User: How does this nanobody sit on its target, a VOC domain-containing protein?
Target: MKLNQVTVSVTDYGAAVDFYTRLGLRQIVDAPPRYARFETPSGETFSIHLADEVGSSTTVYFEVEDVDAFVAALDLPLAEAPADQDWLWREARLADPSGNIVCIYHAGDNRRFPPWRIGD
Starting nanobody: QVQLVESGGGLVQAGGSLKVSCAASGRTSDNYLTAWFRQAPGKEREFVSGIFWNGHANYADSVKGRFTISRDNTKNTVSLQMDSLKPEDTAVYYCAAFAVIGATGNTLPLRDYWGQGTQVTVSS

Co-folded model of the target and the binder:
Amino acid sequence: MKLNQVTVSVTDYGAAVDFYTRLGLRQIVDAPPRYARFETPSGETFSIHLADEVGSSTTVYFEVEDVDAFVAALDLPLAEAPADQDWLWREARLADPSGNIVCIYHAGDNRRFPPWRIGD
Amino acid sequence: QVQLVESGGGLVQAGGSLKVSCAASGRTSDNYLTAWFRQAPGKEREFVSGIFWNGHANYADSVKGRFTISRDNTKNTVSLQMDSLKPEDTAVYYCAAFAVIGATGNTLPLRDYWGQGTQVTVSS
């Protein structure tokens, strides 16, 4: 089983396509005005769907190795600057034009194997 | 193993042009960003220009309209054409590659790679 596709609702198709293109995703499906799909270099997919409102509290995470260098290269405003978190991740946050929260982060081994991982 | 080698630096007069290049060996197709940073003596390293995996390019405001980044995937090179150079552009220019290691092995799937830097000196 793989979790390798996420969809978010957007209220402005053109603005959303511009945002995720500037974030570095490759667009692979263009079905205006209602649907676009993007992919990452590692083969995960991310899509937008036109809706009247954004109703989700879901945050979408994109992992990079150097959060600070990655966000320095963006032509996009940050909602939260890069910072180390108590859960041992480094995170920066953006809001897309519809208010969806996107997190650029680095966790390394702490994504799956934090010191507090439940196990045998 | 990715190694980055910068070339094309040197001395040039103000208003002149230079092209710096970054060659990668062992490069994967999964670089999500290749970028140029620069550092002048006594200054922090700063972003100059980058090109994302999707081909989107971005530039620091201080170089927009003067610098052009380009990528040649067949030669695994990223180049920065620097026109209308100013004394303020004097710095060591570093190439950086930010890669996803595609295998699901036992190692961290992400790597960043930095070159050794190439000196650019702009005389007035």
């Amino acid at each position: 089983m793989k979790l390798n596709q996420v969809t978010v609702s957007v209220t402005d198709y053109g603005a959303a396509v511009d945002f995720y293109t500037r974030l570095g995703l490759r667009q692979i499906v263009d079905a205006p005005p209602r649907y676009a799909r993007f992919e990452t270099p590692s083969g995960e997919t991310f899509s937008i769907h036109l809706a009247d409102e954004v109703g989700s509290s879901t945050t979408v995470y994109f992992e990079v190795e150097d959060v600070d260098a990655f966000v320095a290269a963006l032509d996009l405003p940050l909602a939260e600057a890069p910072a180390d978190q108590d859960w041992l991740w480094r995170e920066a946050r953006l809001a897309d034009p519809s208010g969806n929260i996107v997190c650029i982060y680095h966790a390394g081994d702490n994504r799956r194997f934090p010191p507090w991982r439940i196990g045998d | 193993q990715v190694q980055l080698v910068e070339s094309g630096g040197g001395l040039v007069q103000a208003g002149g042009s230079l092209k710096v290049s970054c060659a990668a060996s062992g490069r994967t197709s999964d670089n999500y960003l290749t970028a140029w940073f620069r550092q002048a003596p006594g200054k922090e390293r700063e972003f100059v220009s980058g090109i994302f995996w999707n081909g989107h390019a971005n530039y620091a405001d201080s170089v927009k309209g003067r610098f052009t980044i380009s990528r040649d995937n067949t030669k695994n090179t990223v180049s920065l054409q620097m026109d209308s150079l100013k004394p303020e552009d004097t710095a060591v220019y570093y190439c950086a590659a930010f890669a996803v290691i595609g295998a699901t092995g036992n190692t961290l799937p992400l790597r960043d790679y930095w070159g050794q830097g190439t000196q650019v000196t702009v005389s007035s």

Expert: All structures and effects here are computed predictions, with no binding measurements behind them. Numbering is sequential along each chain, not by an antibody scheme. The nanobody's CDR2 lies against the target's T21 to R26 and E39 to P41. CDR1 and framework residues meet the target helix carrying A69, F70 and A73, while CDR3 reaches the target's acidic stretch around E65 and D66.

User: What do Y32->L and R111->I do to the nanobody?

Expert: Predicted affinity is about unchanged, so the start remains the working design. In CDR1, Y32 packs against target P41, V64 and F70 and hydrogen-bonds to E65's backbone; R111 in CDR3 only grazes E65. Leucine lacks tyrosine's hydroxyl, but the mutant's placement is too uncertain to show what compensates, if anything.

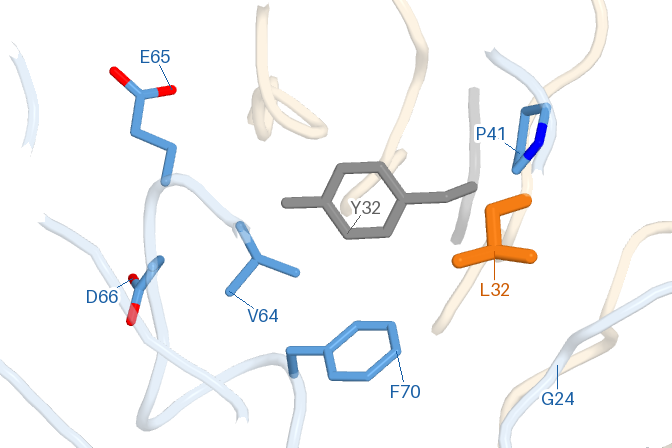
Y32->L near target P41, V64, E65 and F70, with the old side chain gray, the new one orange and target residues blue. Here and below, any dashes link polar atoms that lie close in one sampled model; a bond that most other predictions lack is treated as absent in the text.

User: And N58->R?

Expert: Predicted binding is weaker. N58 in CDR2 hydrogen-bonds to the backbone of target A73 and rests against D75. Arginine has no reliable pose; although its charge complements D75, it may be too long to keep that backbone bond.

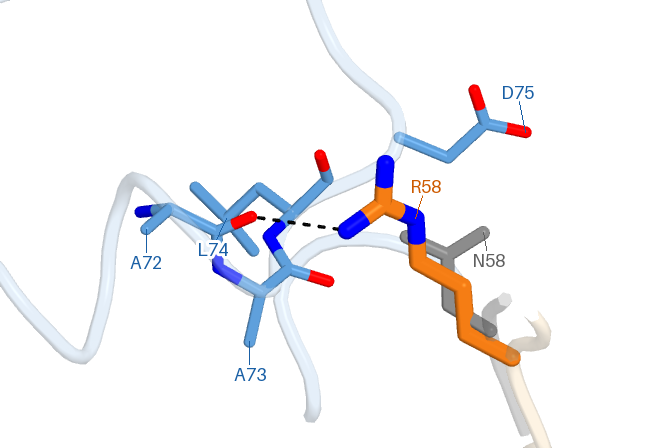
N58->R beside target A73, L74 and D75.

User: What about F52->Y with V100->S?

Expert: Predicted affinity falls. F52 in CDR2 nestles among target G24, F70, A73 and L74, while V100 in CDR3 brushes S42. An added hydroxyl may suit that nonpolar patch poorly, but the mutant's pose is unresolved and either substitution could be responsible.

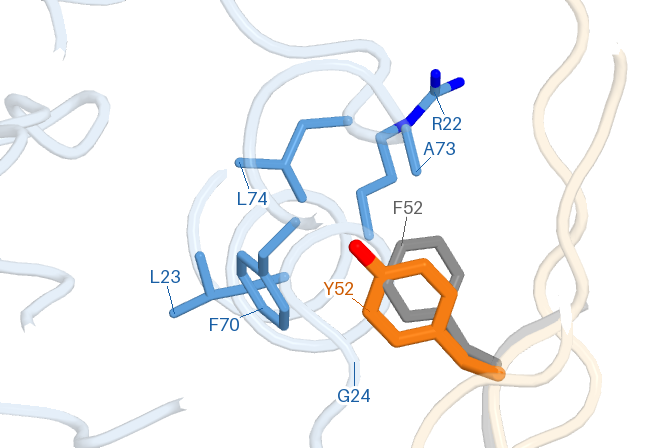
F52->Y among target G24, F70, A73 and L74.

User: Y32->V plus L110->F?

Expert: This pair decreases predicted affinity. Valine is probably too short for Y32's contacts, and phenylalanine may crowd the spot where CDR3's L110 meets target E63 and V64. Neither new side chain can be placed with confidence.

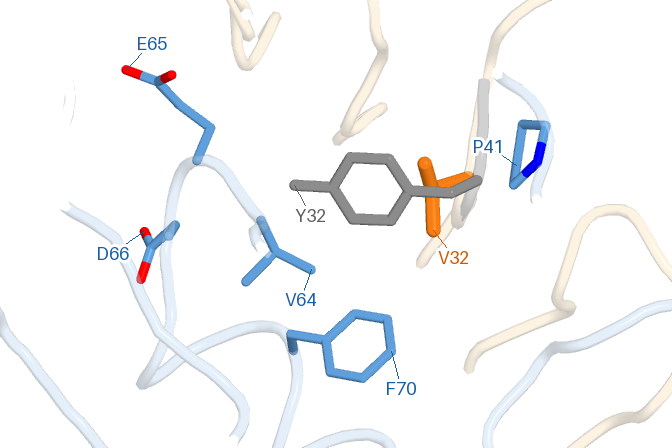
Y32->V near target P41, V64, E65 and F70.

User: How does N54->R fare?

Expert: Predicted binding weakens. N54 in CDR2 hydrogen-bonds to the backbone of target T21 and L25 and lies against G24 and R26. Arginine's position is uncertain, but it plausibly disrupts that close fit and brings positive charge toward R26.

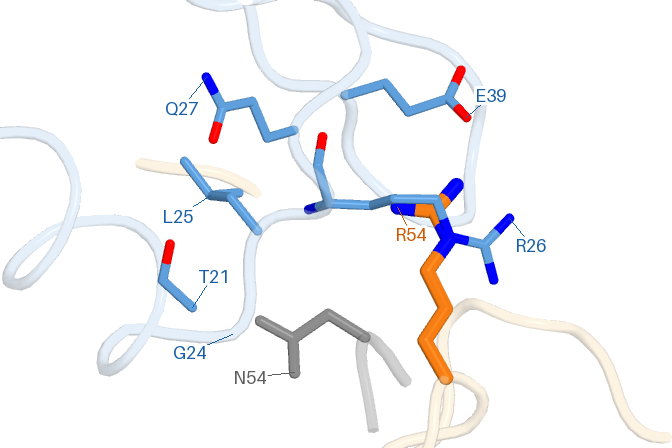
N54->R laid onto the earlier pose, near target T21, L25 and R26.

User: What happens with D30->E and T104->S?

Expert: Predicted affinity rises sharply, and this mutant becomes the working design. D30 in CDR1 only skims target P41, and E30 makes no lasting contact; neither does position 104 in CDR3, before or after. These contacts do not explain the gain.

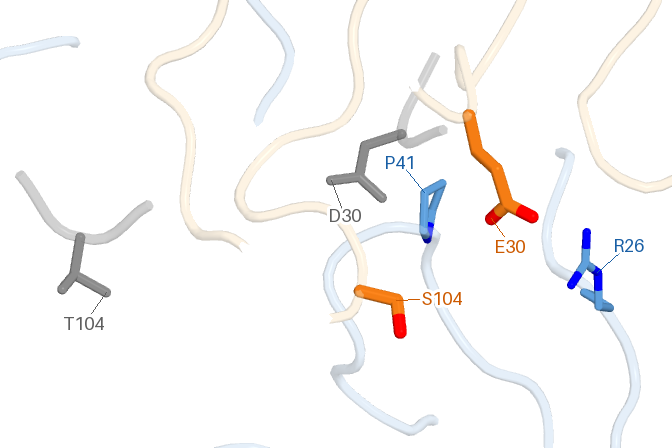
D30->E and T104->S, with target R26 and P41.

User: What about F52->Y with F98->G?

Expert: Predicted binding is much weaker, and no dependable pose emerges. F52 now sits against target G24, F70 and L74, and CDR3's F98 against D66 and A69. Glycine removes a whole ring and may loosen the loop, perhaps compounding a poorly accommodated tyrosine hydroxyl.

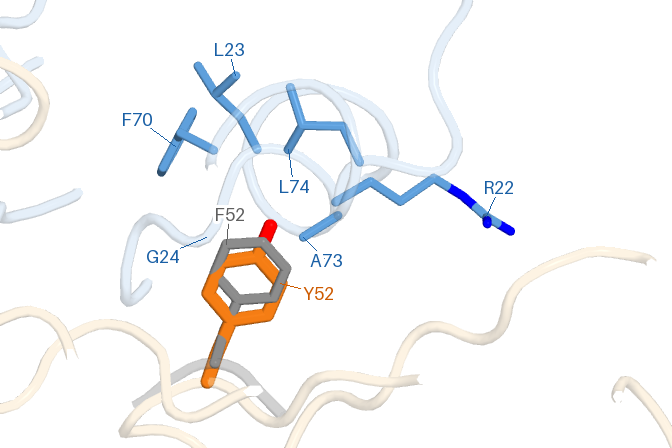
F52->Y laid onto the earlier pose, near target G24, F70 and L74.

User: F52->L together with N54->D?

Expert: Predicted affinity drops steeply. The mutant's arrangement is unclear, but leucine lacks F52's flat ring, and aspartate lacks the amide with which N54 can donate hydrogen bonds to the target backbone at T21 and L25. Either loss could matter.

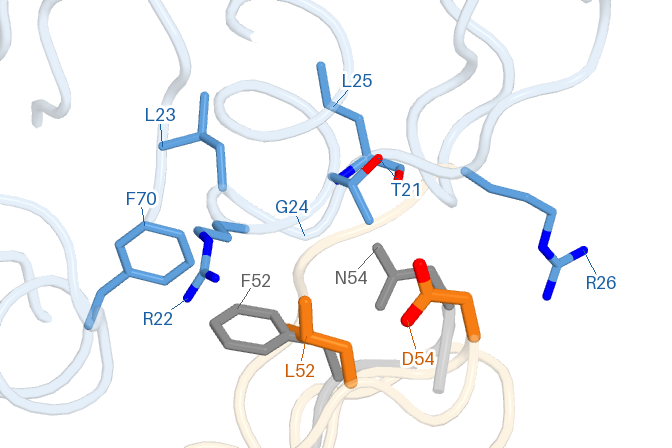
F52->L and N54->D laid onto the earlier pose, near target T21, G24, L25 and F70.

User: And L33->S with F52->V?

Expert: There is a large decrease in predicted affinity. L33 in CDR1 touches target A73, next to F52's patch. Shrinking both probably leaves nonpolar surface uncovered, though the new contacts cannot be read reliably.

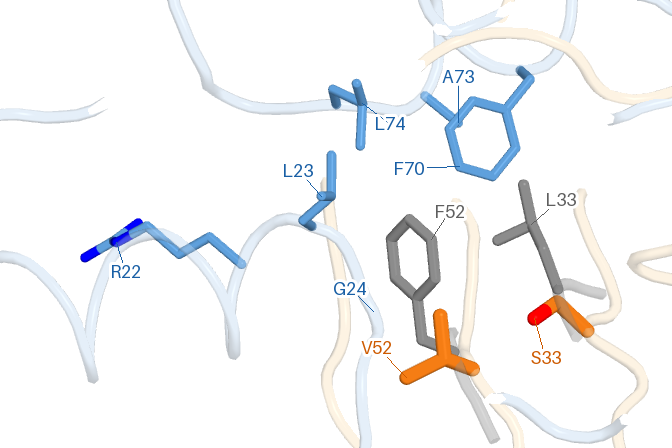
F52->V and L33->S laid onto the earlier pose, near target F70, A73 and L74.

User: What comes of F52->I and R111->W?

Expert: Predicted binding becomes far weaker, with the docking left in doubt. Branched isoleucine may fit target G24, F70 and L74 less well than a ring. Tryptophan also adds bulk where R111 only grazes target E65, so the cause is ambiguous.

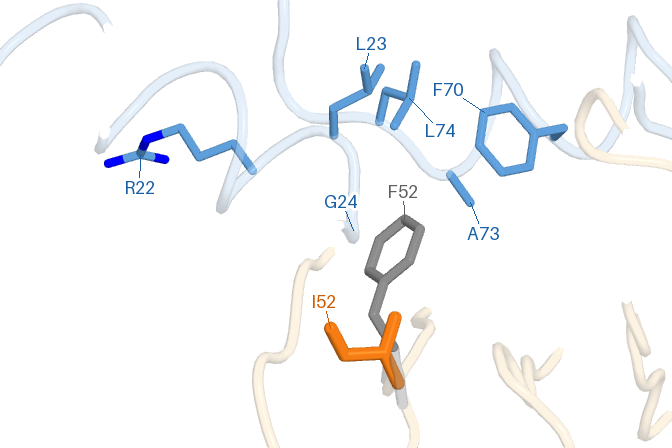
F52->I laid onto the earlier pose, near target G24, F70 and L74.

User: W53->N with H56->D?

Expert: Predicted affinity falls a long way. In CDR2, W53 spans target R26, E39, T40 and P41, while H56 leans on R22 and hydrogen-bonds to D75. No clear pose remains; asparagine likely covers too little, and aspartate may repel D75.

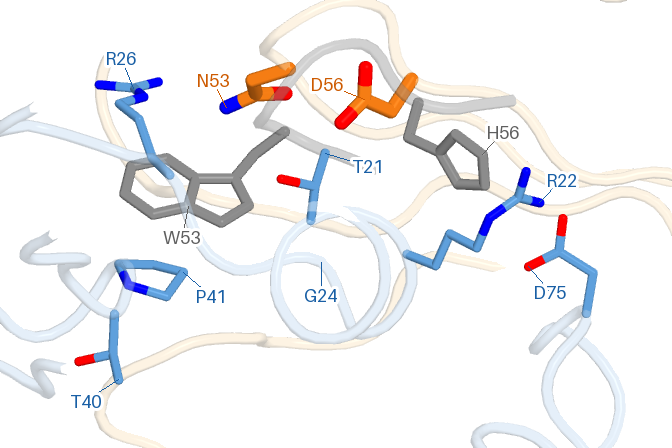
W53->N and H56->D laid onto the earlier pose, near target R22, R26, P41 and D75.

User: How about A57->K and I101->V?

Expert: Predicted binding is much stronger, making this the working design. Neither position, in CDR2 and CDR3 respectively, touches the target steadily before or after. A backbone hydrogen bond between the nanobody's D112 and target E65 is even lost, so the contacts leave the improvement unexplained.

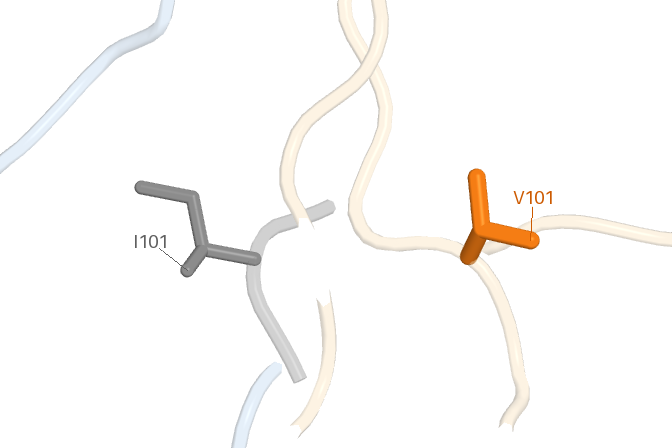
I101->V, with the old binder laid onto the new pose and no target residue close enough to draw.

User: N58->G alongside F98->S?

Expert: Predicted affinity decreases greatly. Glycine has no side chain to reach target A73 and D75 as N58 does, and serine cannot match F98's coverage of D66 and A69. Both losses may contribute, though the mutant's placement is unreliable.

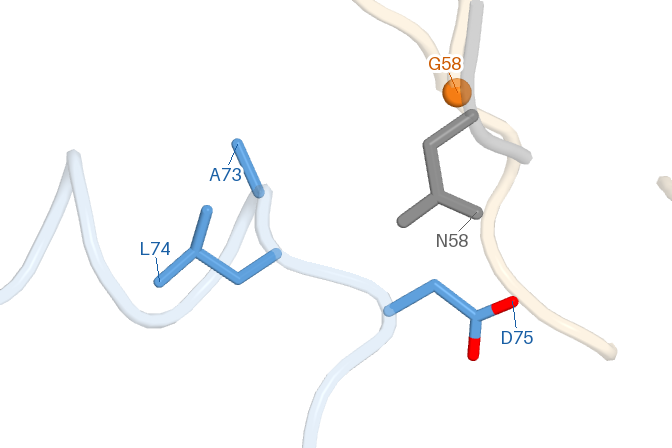
N58->G laid onto the earlier pose, beside target A73, L74 and D75.

User: What do F52->T and W53->A give?

Expert: They give far weaker predicted binding and no trustworthy pose. Together the original rings cover target G24, F70, A73 and L74 and the surface from R26 to P41. Small replacements presumably leave much of that bare.

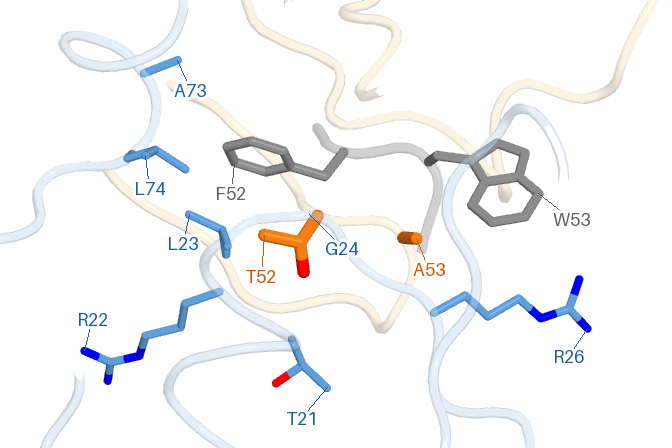
F52->T and W53->A near target G24, R26, A73 and L74.

User: And Y32->V with N58->R?

Expert: Predicted affinity falls heavily, and the pose is uncertain. Valine probably forfeits Y32's packing on target V64 and F70 and its bond to E65's backbone. N58->R already lowers predicted affinity alone in the starting design, so valine's share is unknown.

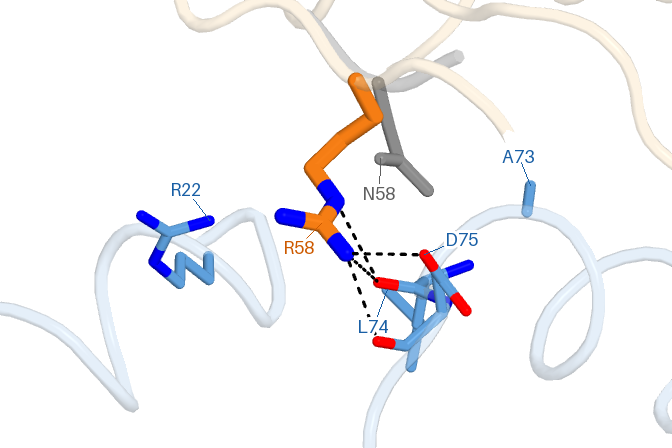
N58->R near target R22, A73 and D75.

User: Y32->V with L110->R?

Expert: Again predicted binding is much weaker. L110 now only brushes target E65, where arginine could offer an opposite charge, but no convincing pose supports that pairing. Every mutant containing V32 fares worse, suggesting valine is too small, although it never appears alone.

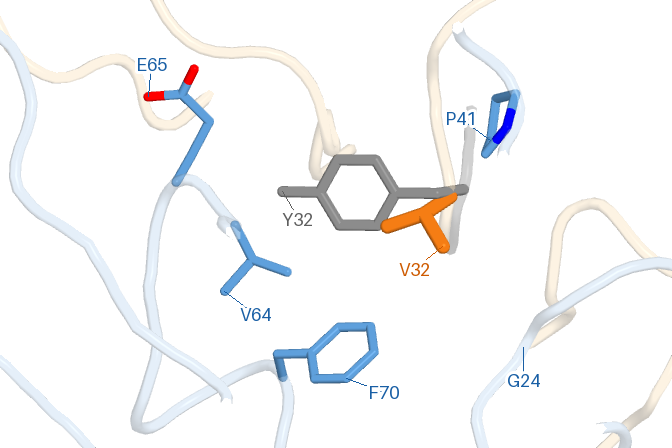
Y32->V near target V64, E65 and F70.

User: What does D112->T do?

Expert: Predicted affinity increases, and this becomes the working design. D112 in CDR3 has no stable contact, whereas T112 makes a backbone hydrogen bond to target E65 and packs against D66. Removing a negative charge likely lets the loop approach those acids. Elsewhere, the nanobody's Y32 leaves target V64 and E65 to pack on G24 and hydrogen-bond to the L23 and G24 backbone, and its L33 loses contact with A73.

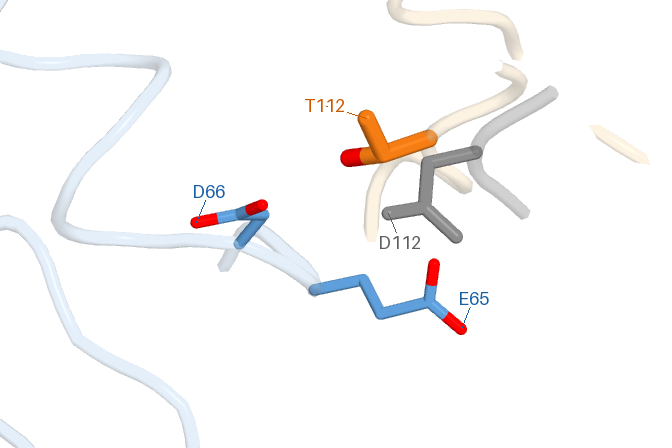
D112->T beside target E65 and D66.

User: Which design is best overall?

Expert: The one carrying D30->E, A57->K, I101->V, T104->S and D112->T, which has a confidently modelled interface and much stronger predicted binding than the start.
Final sequence: QVQLVESGGGLVQAGGSLKVSCAASGRTSENYLTAWFRQAPGKEREFVSGIFWNGHKNYADSVKGRFTISRDNTKNTVSLQMDSLKPEDTAVYYCAAFAVVGASGNTLPLRTYWGQGTQVTVSS

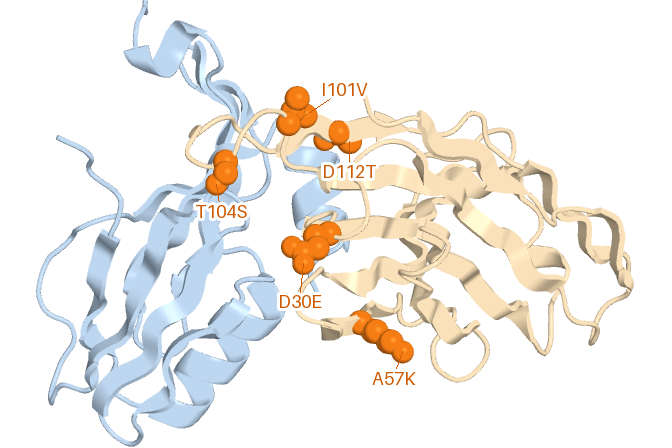
The final complex, with the target pale blue, the binder pale orange and side chains that differ from the start as orange spheres.

User: What does this target want from a binder?

Expert: The predictions favor aromatic coverage and close hydrogen bonding to its backbone. The binder's F52 covers target L23, G24, F70 and L74, its W53 spans R26 and E39 to P41, and its Y32 reaches G24, P41 and F70. The binder's L33, F37, F47, F98 and W114 add hydrophobic packing along the A69 to A73 helix, and its P109 and L110 meet target V64.

Short amides suit binder positions 54 and 58, bonding to the target backbone around T21 to L25 and at A73, while the binder's H56 pairs with target D75. At binder position 112, neutral threonine is favored over aspartate beside target E65 and D66. E30, K57, V101 and S104 are worth retaining in the binder, though their individual roles are unknown.

The predictions argue against arginine at binder positions 54 and 58. They also discourage replacing F52, W53 or F98, or shrinking Y32 to valine, although that evidence comes entirely from paired substitutions.